Minibinder mutations against the [NiFe]-hydrogenase assembly chaperone HybE

Target, HybE from Exilibacterium tricleocarpae: MVADMTKAVGELESCFRQIQQQRMRDMPILNKALQVAAVGFHPWREFWMGVLITPWFANLVLLPAAAGAGTLPAPGSSASFAFPAGRFTFISAREAGIGTFLSCSLLSPVFELRTQQQAEEMAREAIRTIMRSHTANRSDNGTHDAVPDKISRRRFLARLAASDTDAAATADKRSDRL

Starting binder, 70 residues: SKEDKEYIKRLKKKEKELNEFLDKYESENKKSVKKFRKFIAKSAEDGSFFSFQSLEDFFDIIEEYFEKLD

Predicted starting complex, target first:
């Protein structure tokens, strides 16, 4: 089980390193302080779930777990999932070598991240925030799955990347070191 | 398949939209615009914008990139 996830995550990283070398080379939107890294991948329902950091995005990714994944939506189509932090809309994508997977933008572009360490810590904090239910996980009844609100989600995730102290003020003191 | 054909059709429509968006910035940013057009053309030819989670995300990234140039 862990070995299967490790292989899938390694293939995800290799796929995007090849994309960077072959398709994104010399693109002006690359953040040269960053490199491809899969962060915090763990089982969640029928998926391996984690964050993929690249020089041009940081995305929440759902990889189909080998035996448990059903049919994913066609590439470019969306699917929504409920997490403790709210509903998130994912877009199906397909890449050679890894097949079909789901992704949701956490931070795009990544111009404000200064180091790989900062990016990976932001990724771990985003996972903790998304997966942790506090007292009032109330929806204001406007968080339907009908329309993605990219601007609101982007501003939320940018705050996570920019302010570790604010995250500490709102999060439990029981930090996850894993 | 039918889903693949629909996806490719959406990619070609997006290619046109992205190039029209880039026209706004070309006179002051020729090198960067040229790189984006080359990437867009290659992605549309291959049938994938796999570098980004959605094509609207790519549009927003390019817009923010140009807004941050002085």
């Amino acid at each position: 089980m862990v070995a299967d996830m490790t292989k899938a995550v390694g293939e995800l990283e290799s796929c995007f390193r090849q994309i960077q070398q072959q398709r994104m080379r010399d693109m002006p939107i690359l953040n040269k302080a960053l490199q491809v890294a899969a962060v915090g991948f763990h089982p969640w329902r029928e998926f391996w779930m984690g964050v993929l950091i690249t020089p041009w995005f940081a995305n929440l990714v759902l990889l189909p777990a080998a035996a448990g994944a059903g049919t994913l939506p066609a590439p470019g189509s969306s699917a929504s999932f409920a997490f403790p932090a709210g509903r998130f809309t994912f877009i199906s994508a397909r890449e050679a070598g890894i097949g079909t997977f789901l992704s949701c933008s956490l931070l795009s572009p990544v111009f404000e991240l200064r180091t790989q360490q900062q990016a990976e810590e932001m990724a771990r904090e985003a996972i903790r925030t998304i997966m942790r239910s506090h007292t009032a996980n109330r929806s204001d009844n406007g968080t339907h799955d009908a329309v993605p609100d990219k601007i609101s989600r982007r501003r939320f995730l940018a705050r996570l990347a920019a302010s570790d102290t604010d995250a500490a003020a709102t999060a439990d003191k029981r930090s996850d070191r894993l | 398949s039918k889903e693949d054909k629909e996806y490719i059709k959406r990619l070609k429509k997006k290619e046109k939209e992205l190039n029209e968006f880039l026209d706004k910035y070309e006179s002051e940013n020729k090198k960067s615009v040229k790189k984006f057009r080359k990437f867009i053309a290659k992605s549309a030819e291959d049938g994938s914008f796999f570098s980004f989670q959605s094509l609207e995300d790519f549009f927003d990234i390019i817009e923010e990139y140009f807004e941050k140039l002085d």

The site on the target includes a largely hydrophobic patch (Met24, Met27, Pro28, Ile29, Trp56, Pro109 and Phe111), a neighbouring sheet surface, and charged residues such as Arg23, Arg94 and Glu95. The binder meets it with three helices and the loop between the second and third. All structures, and all verdicts on whether binding improves, worsens or holds, come from computation rather than measurement. Each variant is built on and compared with the template, the best binder so far.

The first variant changes serine 51 to alanine and phenylalanine 52 to glycine in the binder's loop. Both touch target Trp56, and Phe52 also contacts target Ile29. The pair is predicted to be beneficial and becomes the template. Ala51 keeps a backbone hydrogen bond to Trp56 and adds target Met24. Gly52 makes little contact, but binder Gln53 gains hydrogen bonds to target Asn59 and Ser108. Smaller side chains may let the loop settle better.

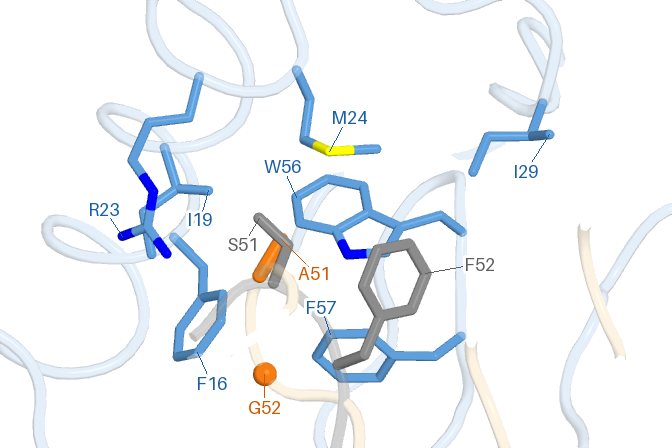
Serine 51 to alanine and phenylalanine 52 to glycine near target Met24, Ile29 and Trp56, with old side chains gray, new ones orange and target residues blue. Throughout, dashed lines are the polar contacts of just the one model drawn; the description keeps to bonds found in a majority of the models.

Loop serine 48, which only grazes target Arg23, is changed to histidine. The predicted effect is neutral, and the template stands. The ring lies against Arg23, a contact that seems to add little.

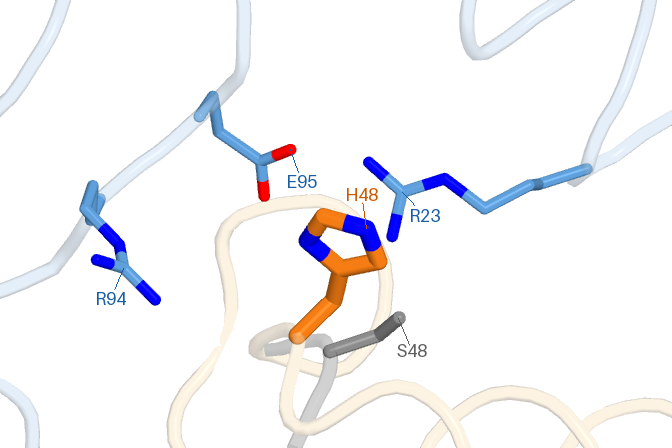
Serine 48 to histidine, with target Arg23, Arg94 and Glu95.

One variant combines arginine 10 to leucine, glutamine 53 to leucine, serine 54 to glutamine and aspartate 60 to glutamine. In helix 1, Arg10 hydrogen-bonds to the backbone of target Gly76. Gln53 touches target Phe57, Asn59 and Ser108, Ser54 brushes target Ile91, and Asp60 in helix 3 has no stable partner. The set is predicted to be beneficial and is carried forward. Leu10 rests on Gly76, and Leu53 on target Trp56 and Phe57. Gln54 contacts Ile91 and hydrogen-bonds to target Ser103, while Gln60 makes only glancing contact. Leucine plausibly suits the two aromatic rings, but no mutation can be credited alone.

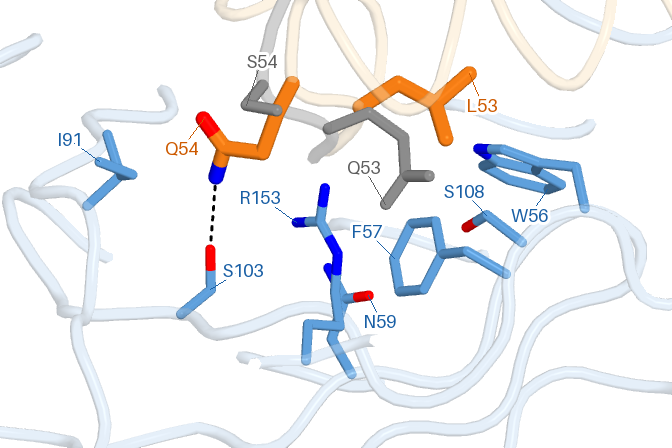
Glutamine 53 to leucine and serine 54 to glutamine, with target Trp56, Phe57, Ile91 and Ser103.

In helix 3, glutamate 56 goes to tyrosine and isoleucine 61 to glycine. Glu56 forms a salt bridge with target Arg153, and Ile61 sits against target Ile29, Ser108 and Pro109. This variant is predicted to be strongly deleterious and is dropped. The binder shifts, Tyr56 touches target Leu178, Gly61 hardly reaches the surface, and binder Tyr65 loses target Ile29 and Phe111. Glycine probably leaves a cavity and weakens the helix, though the lost salt bridge may also matter.

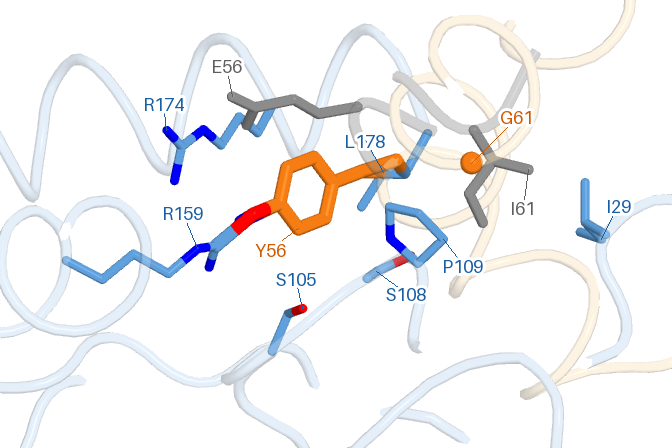
Isoleucine 61 to glycine and glutamate 56 to tyrosine, with target Ile29, Pro109 and Leu178.

Serine 48 to aspartate is paired with glycine 52 to phenylalanine. In this template, Ser48 hydrogen-bonds to target Arg23 and Glu95, and the Gly52 backbone to target Asn59. The prediction is strongly deleterious, so neither is kept. Asp48 pairs with Arg23 but lies near the like-charged Glu95. The binder moves, Phe52 finds no lasting contact, and binder Ala51 and Leu53 no longer rest on target Trp56. Repulsion, crowding of the loop or both could be responsible.

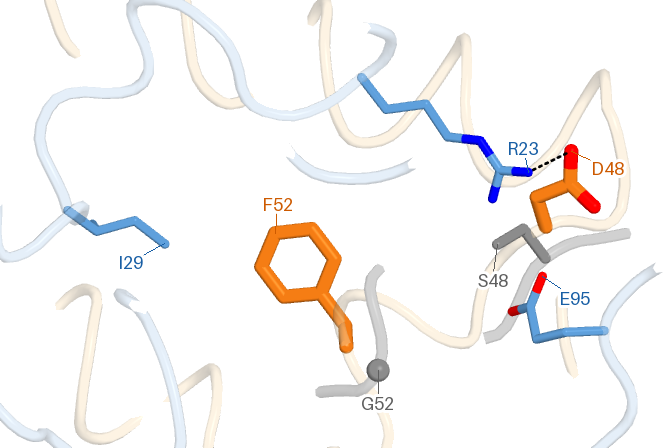
Serine 48 to aspartate and glycine 52 to phenylalanine near target Arg23, Ile29 and Glu95, with the old binder overlaid on the new pose.

Near the end of helix 3, glutamate 64 becomes aspartate and tyrosine 65 becomes phenylalanine. Glu64 touches target Pro109, and Tyr65 covers target Pro28, Ile29 and Phe111. The pair is predicted to be deleterious and is set aside. Asp64 makes no steady contact and Phe65 retains only Pro28, suggesting that the shorter side chains cover too little of the patch.

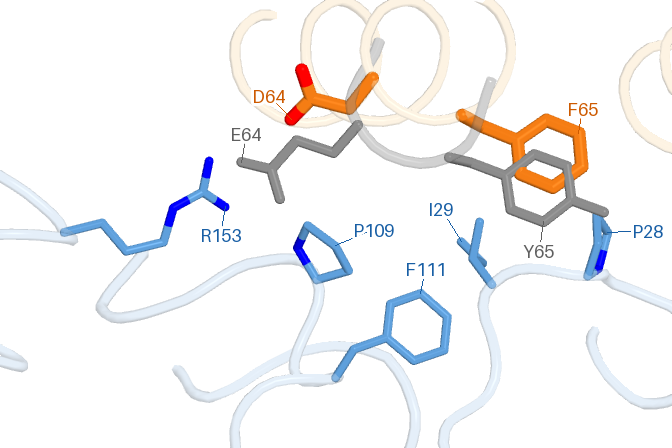
Tyrosine 65 to phenylalanine and glutamate 64 to aspartate, with target Pro28, Ile29, Pro109 and Phe111.

Another variant takes glutamate 56 to phenylalanine and glutamine 60 to glutamate. Glu56 pairs with target Arg153, while Gln60 skims target Ser108 and Pro109. A strongly deleterious effect is predicted, and the template is unchanged. Glu60 gains a salt bridge to target Arg154 and touches target Arg174, but Phe56 only grazes target Arg177, and binder Tyr65 loses target Phe111. Both variants with an aromatic at 56 fare badly, hinting that an acid suits these basic surroundings, although neither isolates that position.

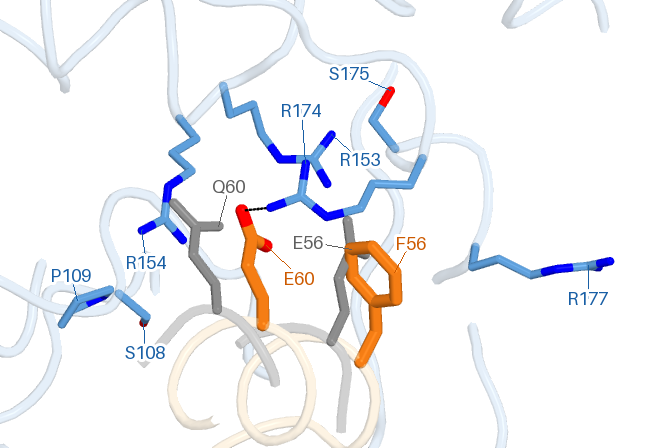
Glutamate 56 to phenylalanine and glutamine 60 to glutamate, with target Arg153, Arg154, Arg174 and Arg177.

In the loop, serine 48 is changed to alanine and phenylalanine 49 to proline. Ser48 bonds to target Arg23 and Glu95, and Phe49 lies on target Gly76, Ile91 and Ala93. Together they are predicted to be beneficial, giving a new template. Ala48 keeps only a faint contact with Arg23, while Pro49 rests on Glu95 and hydrogen-bonds to Arg23 through its backbone. The contacts do not readily explain the gain; proline may stiffen the loop in a useful shape.

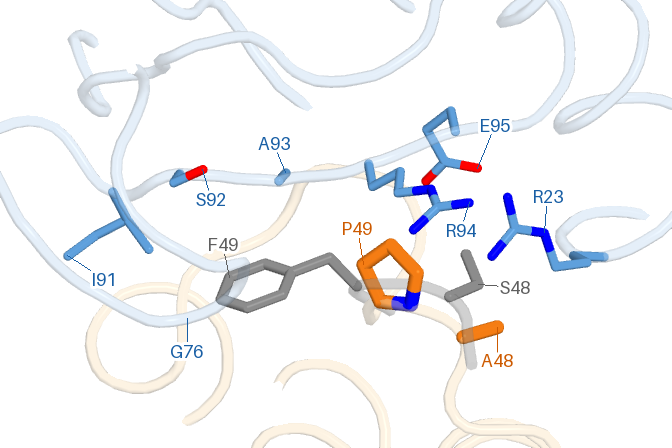
Phenylalanine 49 to proline and serine 48 to alanine, with target Arg23, Ile91, Ala93 and Glu95.

Isoleucine 61, seated against target Ile29, Ser108 and Pro109, is changed to tryptophan. This is predicted to be strongly deleterious and is not retained. Trp61 spreads over target Pro28, Ile29, Pro109 and Phe111, but binder Glu64 loses Pro109 and binder Tyr65 loses Ile29. The large ring probably displaces its neighbours.

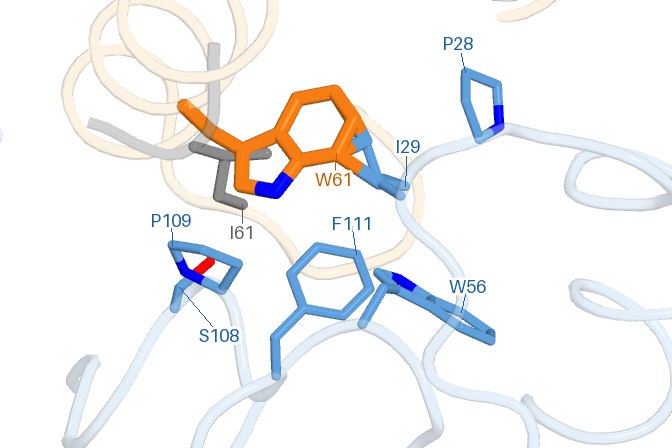
Isoleucine 61 to tryptophan, with target Pro28, Ile29, Pro109 and Phe111.

Glycine 52, whose backbone bonds to target Asn59, is changed to leucine. On its own this mutation is predicted to be strongly deleterious, and glycine stays. The binder repositions, Leu52 has no stable partner, and the backbone bonds from binder Pro49 to target Arg23 and binder Ala51 to target Trp56 disappear. Given the similar result with phenylalanine, the loop likely needs glycine's small size or backbone freedom.

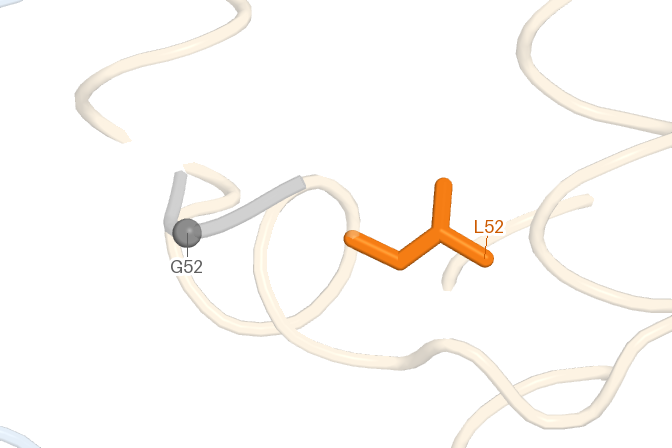
Glycine 52 to leucine, with the old binder overlaid on the new pose and no target residue near enough to draw.

Glutamate 64 to leucine is combined with tyrosine 65 to tryptophan. Glu64 here touches target Pro109 and Phe111, and Tyr65 contacts target Pro28, Ile29 and Phe111. The predicted effect is deleterious, leaving the template in place. Leu64 keeps only Pro109, while Trp65 has the same partners as tyrosine. So small a change in contacts leaves the cause unclear.

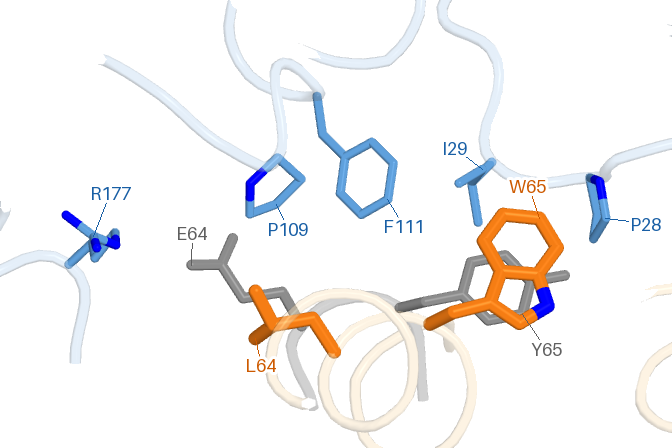
Tyrosine 65 to tryptophan and glutamate 64 to leucine, with target Pro28, Ile29, Pro109 and Phe111.

Serine 43 in helix 2, which has no steady contact with the target, goes to glutamate. The mutation is predicted to be strongly beneficial and joins the template. Glu43 forms a salt bridge with target Arg23, which gives up its bond to the backbone of binder Pro49. Elsewhere, binder Tyr7 gains a hydrogen bond to the backbone of target Arg94, and binder Phe58 reaches target Met27. The longer, acidic side chain probably anchors the arginine and helps seat the whole binder.

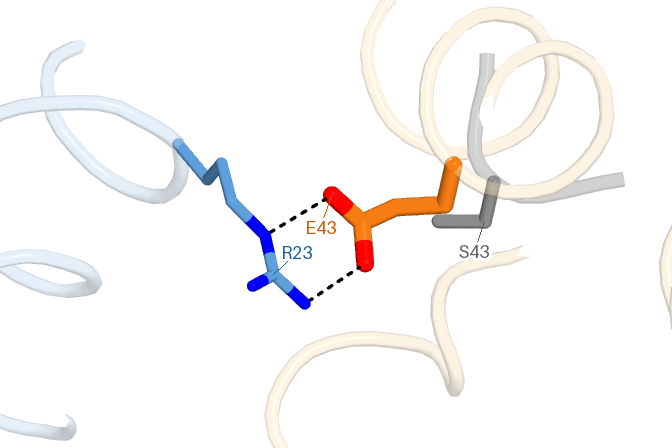
Serine 43 to glutamate, with target Arg23.

A further variant changes glutamate 3 to histidine, lysine 35 to arginine, phenylalanine 36 to tyrosine and leucine 53 to isoleucine. On the target, Glu3 touches Ala74 and Pro75, Lys35 touches Pro28, Phe36 covers Met27, Pro28 and Ile29, and Leu53 contacts Trp56 and Phe57. The combination is predicted to be deleterious and is discarded. Arg35 adds a bond to the backbone of target Arg25, and Tyr36 keeps the same partners. However, His3 loses contact, Ile53 loses Phe57, and binder Tyr7 and Phe58 lose target Arg94 and Met27, respectively. These scattered losses may outweigh the gain.

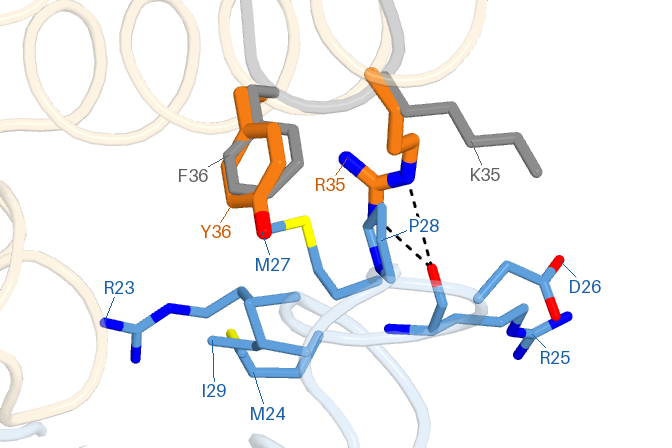
Lysine 35 to arginine and phenylalanine 36 to tyrosine, with target Arg25, Met27, Pro28 and Ile29.

Glutamate 64, lying against target Pro109 and Phe111, is changed to alanine. The prediction is neutral, and the template keeps glutamate. Ala64 still touches Phe111, although binder Leu69 no longer does. Glutamate thus seems dispensable, which points toward position 65 in the earlier paired losses without proving it.

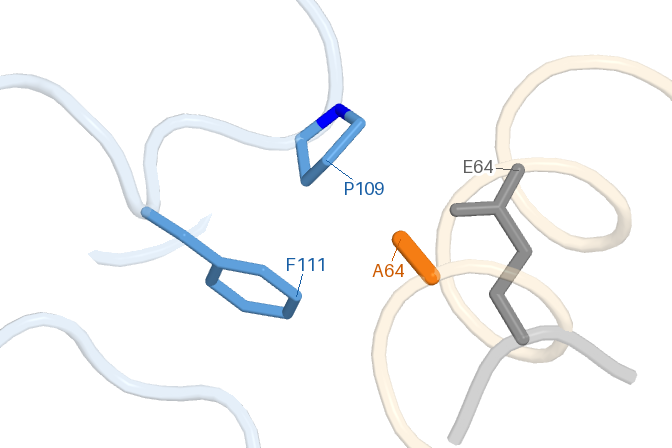
Glutamate 64 to alanine, with target Pro109 and Phe111.

Alanine 48, in faint contact with target Arg23, becomes glutamine. This is predicted to be neutral and is not adopted. Gln48 lies against Arg23 and hydrogen-bonds to it, perhaps adding little because binder Glu43 already engages that residue.

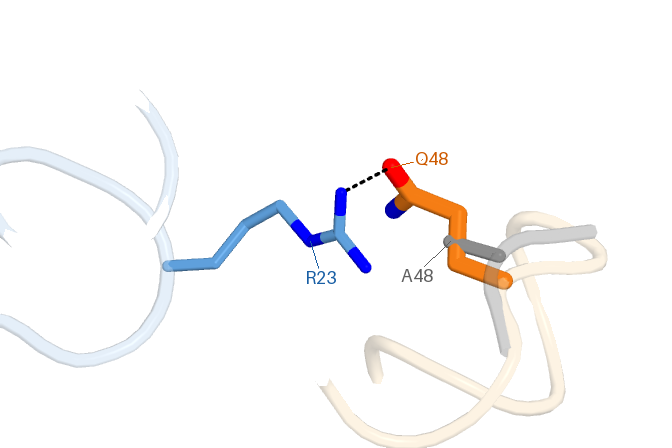
Alanine 48 to glutamine, with target Arg23.

The best design overall is the template that gained Glu43, which also carries Leu10, Ala48, Pro49, Ala51, Gly52, Leu53, Gln54 and Gln60. It is predicted to bind far better than the starting binder, and its interface is modelled with confidence.

Final binder: SKEDKEYIKLLKKKEKELNEFLDKYESENKKSVKKFRKFIAKEAEDGAPFAGLQLEDFFQIIEEYFEKLD

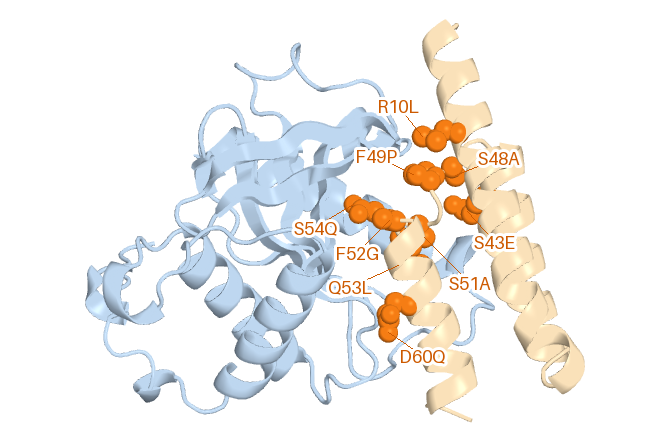
The final complex, with the target pale blue, the binder pale orange and side chains that differ from the start as orange spheres.

Against this target, the predictions favor an acid at binder position 43 to pair with target Arg23, and a close-fitting loop with glycine at 52. In that loop, Ala51 and Leu53 cover target Trp56, while Pro49 and Gln54 meet the sheet, though all four arrived alongside other mutations. The target's hydrophobic patch takes binder Phe36, Phe39 and Phe58, a medium-sized aliphatic residue at 61 and, apparently, tyrosine at 65. Binder Asp4 and Asp57 pair with target Arg94 and Arg154, and an acid at 56 seems worth keeping. Position 48 tolerates several uncharged residues, and 64 accepts alanine. The predictions disfavor bulky side chains at 52 and tryptophan at 61. Less certainly, they also argue against glycine at 61, aromatics at 56, and an acid at 48 beside target Glu95.